The target is a pyridoxamine 5'-phosphate oxidase N-terminal domain-containing protein.

Target sequence: MLDPDVRRVLDGTSIAHLATALPDGSPHTVPLWIGTHGDQIVFLTGPGSRKARNLRRDPRLALSIAPADNPFEPVVVRGRVVEWLDGDAAWEIIDQLCTKYTGAPYPRDEERVVAVIEPERQTVGVG

Starting nanobody, numbered sequentially along the chain: QVQLVESGGGLVQPGGSLRLSCAASGFTFSDYSMTWVRQAPGKGPEWIATIDKKDNTQYADSTKGRFTISRDNAKNTLYLQMTSLKPEDTALYYCARMVIEGDLGLRYDYRGPGTQVTVSS

Every structure and binding outcome described here is computed rather than measured.

Trial 1 changes S to K at position 33, in the nanobody's CDR1. This replacement is expected to reduce affinity. The model cannot place either version on the target with confidence, so contacts offer no explanation. The starting design remains the running best.

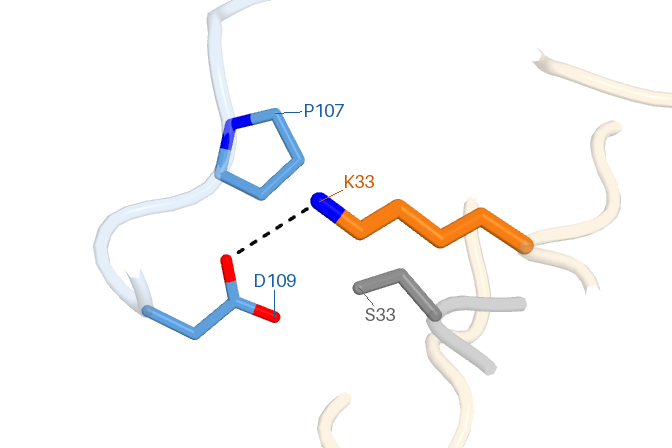
S to K at position 33 near target P107 and D109, with the old side chain in gray, the new one in orange and target residues in blue. The close-ups each come from a single predicted structure, whose polar contacts are dashed; the text follows the consensus of the predictions, so the two can differ.

Trial 2 changes D to S at position 52, in CDR2, and the result is far more likely to bind, by the model. Where there was no reliable pose, there is now one in which binder S52 hydrogen bonds to target D109. An aspartate here would probably put two negative charges close together, whereas serine is small, neutral and able to donate a hydrogen bond. S52 is carried forward.

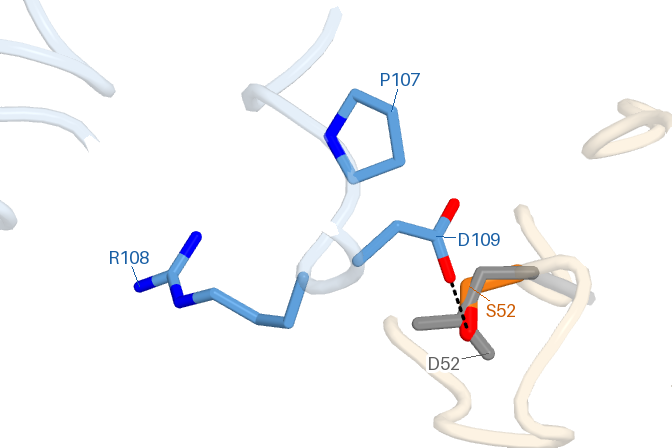
D to S at position 52, with target P107, R108 and D109.

In trial 3, L to I at position 106, in CDR3, is expected to leave affinity about the same. The leucine rests against target W33, C98, Y106 and P107, a largely hydrophobic patch. Isoleucine keeps those neighbors and adds target T102, suggesting that either aliphatic shape suits the site. The running best retains L106.

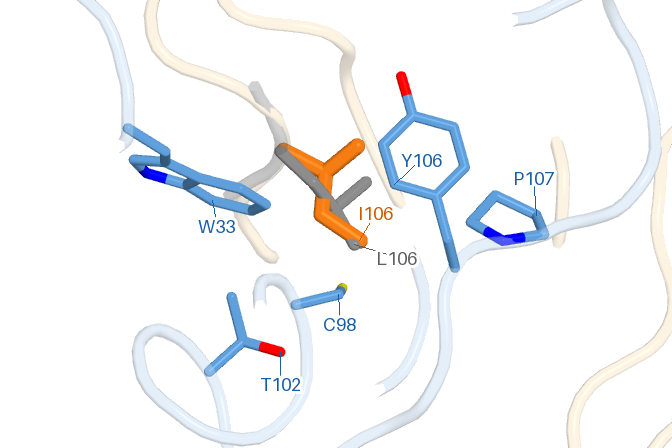
L to I at position 106, among target W33, C98, T102, Y106 and P107.

Trial 4 pairs K to T at position 54, in CDR2, with L to Y at position 106. By the model, this variant is less likely to bind. Binder K54 packs against target D109 and hydrogen bonds with it, while threonine bonds to the backbone of target R108 instead. The new tyrosine gains a hydrogen bond to target T102 but loses contact with target W33, and binder S33 comes away from target P107. Either replacement could be responsible, and neither is kept.

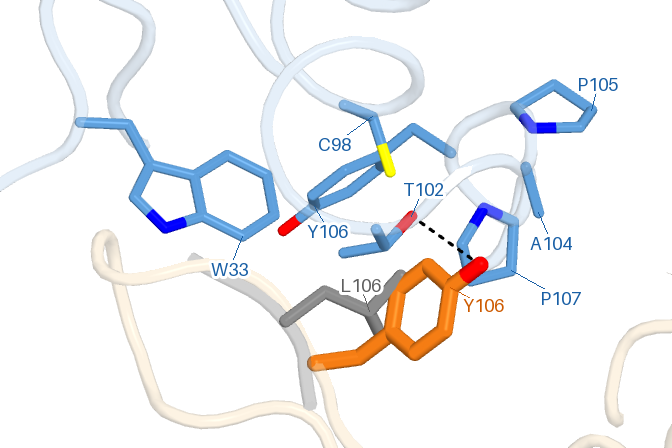
L to Y at position 106, with target residues including W33, C98, T102 and P107.

Trial 5 combines N to K at position 56, in CDR2, with L to I at position 106. Predicted affinity hardly moves. Lysine still lies against target R108 but lacks the asparagine's hydrogen bond to that residue's backbone, and a backbone hydrogen bond from binder K54 to target D109 also disappears. Isoleucine keeps the leucine's partners. The lost bonds appear dispensable, and the running best is unchanged.

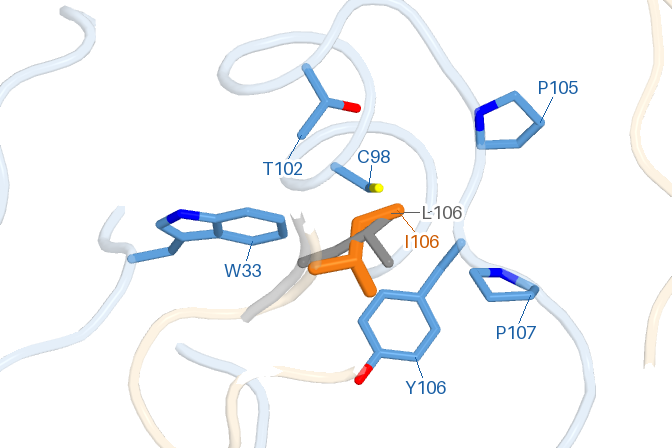
L to I at position 106, with target residues including W33, C98, Y106 and P107.

Trial 6 makes neighboring CDR3 replacements, L to D at position 104 and G to L at position 105. Together they are expected to enhance affinity. Before, binder L104 touched target I15 and P31 and made a backbone hydrogen bond to target W33, which binder G105 only grazed. Now D104 occupies a different site, lying against target L44 and T45, forming salt bridges with target K51 and R112, and bonding through its backbone to target Y106. Binder L105 covers target L32 and W33.

The loop thus seems to gain charge pairing while still offering a leucine to the hydrophobic surface. That apparently outweighs the loss of binder K54's backbone bond to target D109, binder D103's packing against target K51 and binder L106's contact with target C98. Neither replacement can be credited alone, and both enter the running best.

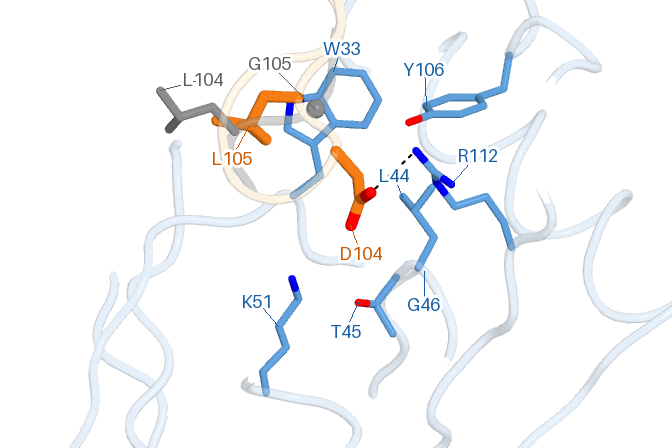
L to D at position 104 and G to L at position 105, with the old binder laid onto the new pose near target W33, L44, T45, K51, Y106 and R112.

Trial 7 changes K to I at position 54 and L to F at position 105. The model finds this design about as likely to bind as the running best. Isoleucine gives up the hydrogen bond to the backbone of target D109 and only brushes that loop. Phenylalanine spreads beyond target L32 and W33 to I15 and P31, and binder L106 regains target C98, but binder D104 loses its salt bridges and its packing against target T45. Wider hydrophobic contact may offset the lost polar interactions. Neither replacement is adopted.

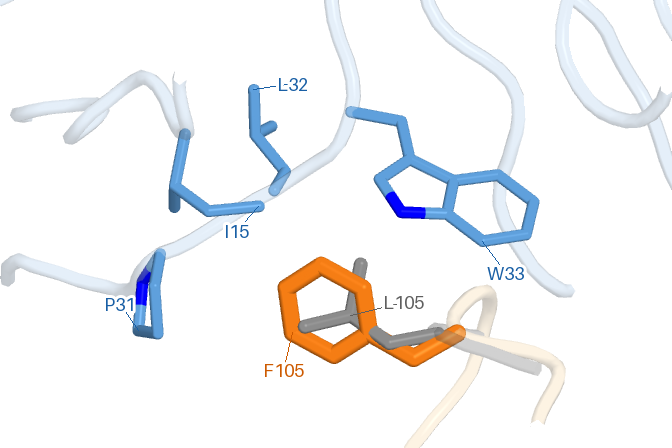
L to F at position 105, beside target I15, P31, L32 and W33.

In trial 8, N to D at position 56 comes with M to W at position 98, in CDR3. The pair makes the nanobody more likely to bind, by the model. Methionine reached only target P107, whereas the broad tryptophan ring also meets target C98, T102 and A104, plausibly filling spare room. Binder T50 now touches target P107, and binder Y108 hydrogen bonds to the backbone of target T102. Binder D56 stays against target R108 without the former hydrogen bond, while target D109 loses its bond to binder S52 and its packing with binder K54. Both replacements are carried forward.

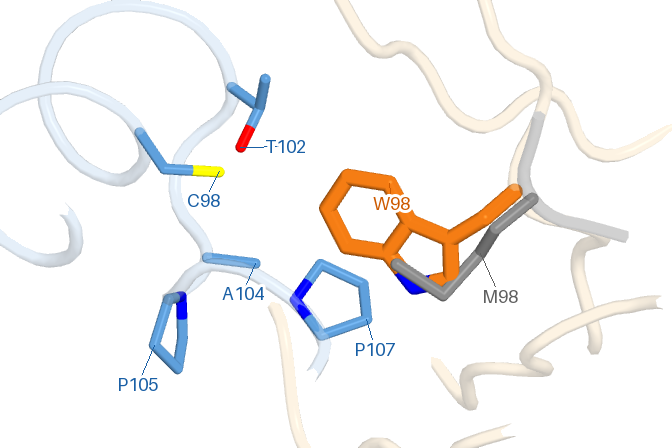
M to W at position 98, with target C98, T102, A104, P105 and P107.

Trial 9 makes the reverse change, W to M at position 98, which is expected to reduce affinity. The side chain's contact shrinks back to target P107, and the interactions just gained by binder T50 and Y108 vanish. Because binder D56 stays in place, this comparison isolates the tryptophan's contribution. The running best keeps W98.

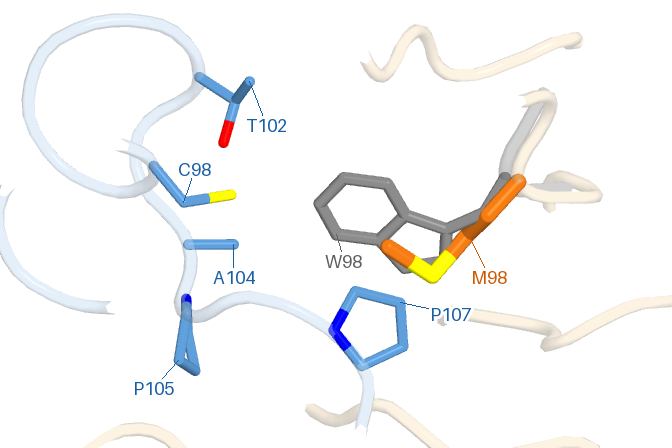
W to M at position 98, with target C98, T102, A104, P105 and P107.

Trial 10 changes D to N at position 56, with essentially no effect on predicted affinity. Asparagine restores the hydrogen bond to the backbone of target R108, and binder S52 and K54 recover their interactions with target D109. Extra contacts therefore need not improve a design, and the gain in trial 8 appears to belong to the tryptophan. D56 stays.

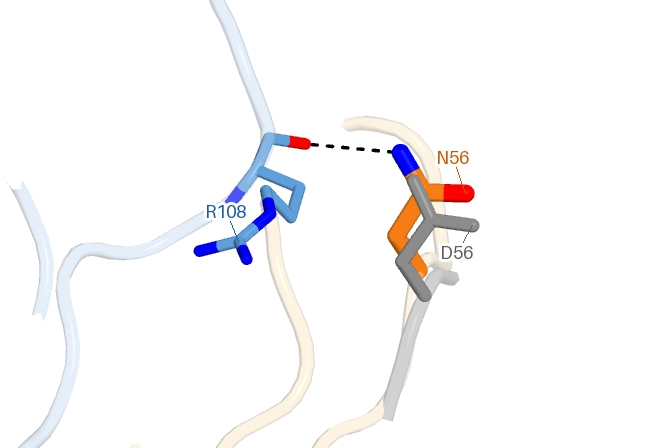
D to N at position 56, next to target R108.

Trial 11 brings together S to N at position 33 and, in CDR3, Y to F at position 108. Binding is about equally likely, by the model. Like serine, asparagine touches target P107 and hydrogen bonds to target D109. Phenylalanine, lacking the hydroxyl, loses the bond to the backbone of target T102 and only skims T102 and A104. Binder K53 and D104 also shed some contacts, while binder K54 gains packing against target D109. The contacts do not make clear why these losses cost so little. The running best stands.

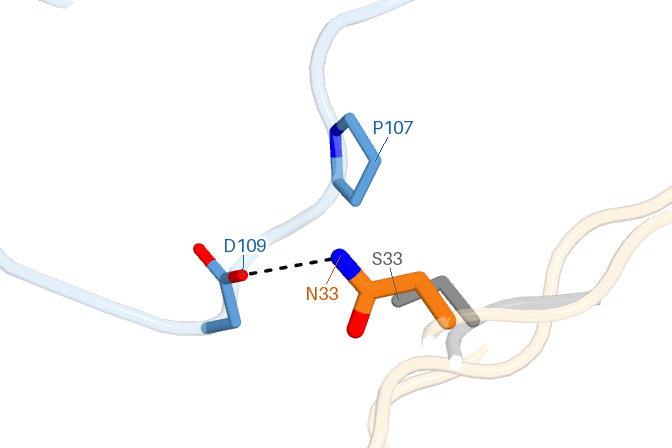
S to N at position 33, with target P107 and D109.

In trial 12, D to E at position 56 is expected to keep affinity roughly level. The longer acidic side chain lies against target R108 just as aspartate does, and binder K54 picks up packing with target D109. The added length seems to matter little, and the replacement is not kept.

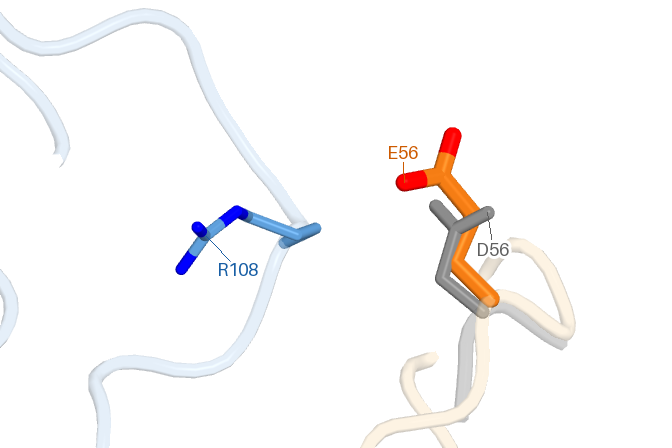
D to E at position 56, next to target R108.

Trial 13 changes S to K at position 33 and D to Y at position 104. This combination is expected to reduce affinity greatly. Lysine trades the hydrogen bond to target D109 for a salt bridge with target E110. Tyrosine moves to target V30 and P31, abandoning the aspartate's salt bridges with target K51 and R112 and its hydrogen bonds with target T45, G46 and Y106. Binder L105 also leaves target L32, and CDR2 contacts shift from target R108 toward D109. A bulky neutral ring probably cannot stand in for the carboxylate, but lysine at position 33 was unfavorable alone in trial 1 and may share the blame. Both are discarded.

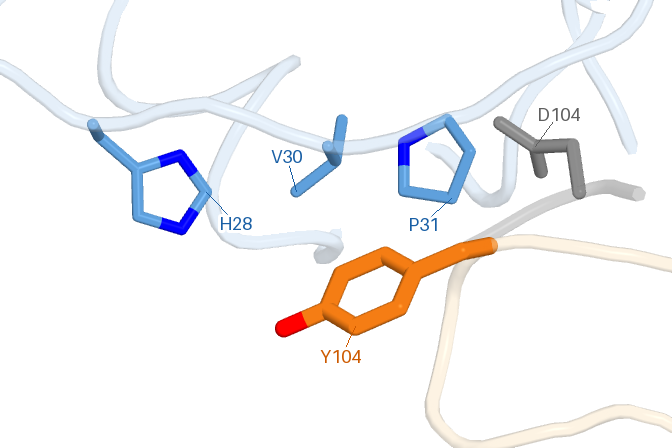
D to Y at position 104, with the old binder laid onto the new pose near target H28, V30 and P31.

Trial 14 introduces S to Y at position 33 and K to Y at position 54. By the model, the variant is far less likely to bind. Binder Y33 hydrogen bonds to target D109 and the backbone of R108, but binder Y54 scarcely reaches D109. Binder T50, S52 and K53 lose interactions with target P107, R108 and D109, respectively. The large rings may crowd CDR2 away from this loop, though their effects cannot be separated. Neither is carried forward.

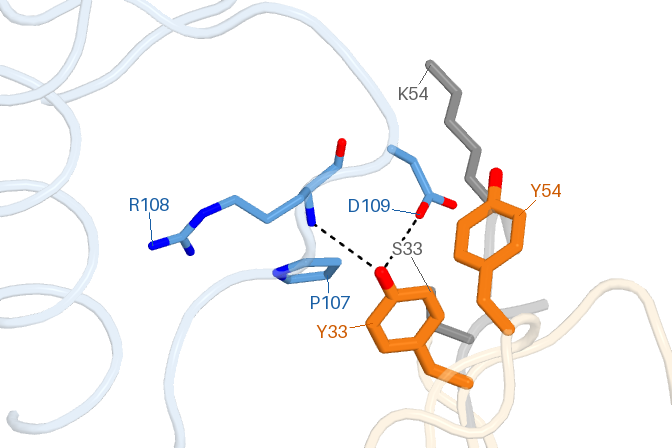
S to Y at position 33 and K to Y at position 54, with target P107, R108 and D109.

Trial 15 changes D to R at position 56, and expected affinity is about the same. Arginine lies along target R108 and hydrogen bonds to its backbone, while binder S52 and K54 regain interactions with target D109. Since even a charge reversal is tolerated, charge pairing with target R108 seems unimportant here. The running best keeps D56.

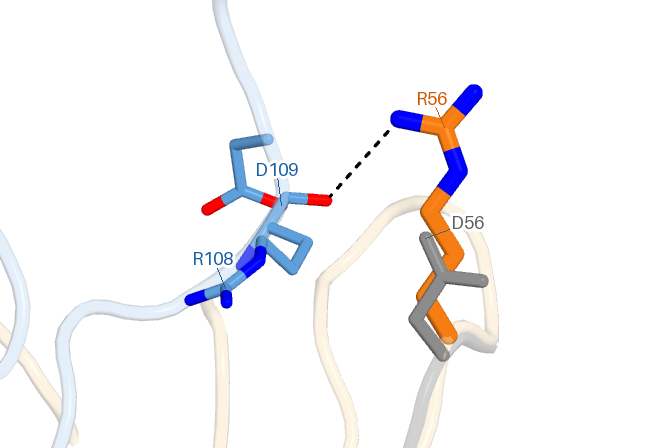
D to R at position 56, with target R108 and D109.

The best design overall is that of trial 8. It carries D to S at position 52, N to D at position 56, M to W at position 98, L to D at position 104 and G to L at position 105. Its interface is confidently predicted, and by the model it is far more likely to bind than the start.

Final sequence: QVQLVESGGGLVQPGGSLRLSCAASGFTFSDYSMTWVRQAPGKGPEWIATISKKDDTQYADSTKGRFTISRDNAKNTLYLQMTSLKPEDTALYYCARWVIEGDDLLRYDYRGPGTQVTVSS

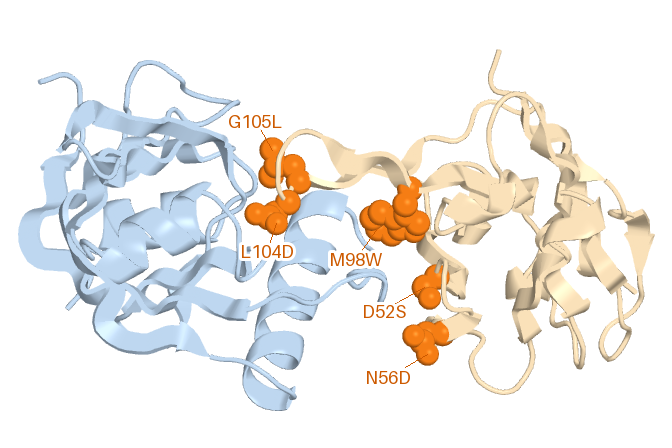
The whole final complex, with the target in pale blue, the binder in pale orange and side chains that differ from the start as orange spheres.

Against this target, the predictions favor a CDR3 that combines hydrophobic packing with a well-placed negative charge. Tryptophan at position 98 spans target C98, T102, A104 and P107. Aspartate at position 104 faces target K51 and R112 and is favored together with leucine at 105 over target L32 and W33, where phenylalanine also seems tolerated. Leucine or isoleucine suits position 106.

Along the target loop from P107 to E110, the predictions favor small, neutral, polar binder residues: serine at 52, and serine or asparagine at 33. Position 56 accepts acidic, basic or neutral polar side chains. They disfavor aspartate at 52, lysine at 33 and methionine in place of tryptophan at 98. Tyrosine at binder position 33, 54, 104 or 106 also looks best avoided, although each is tried only alongside another replacement.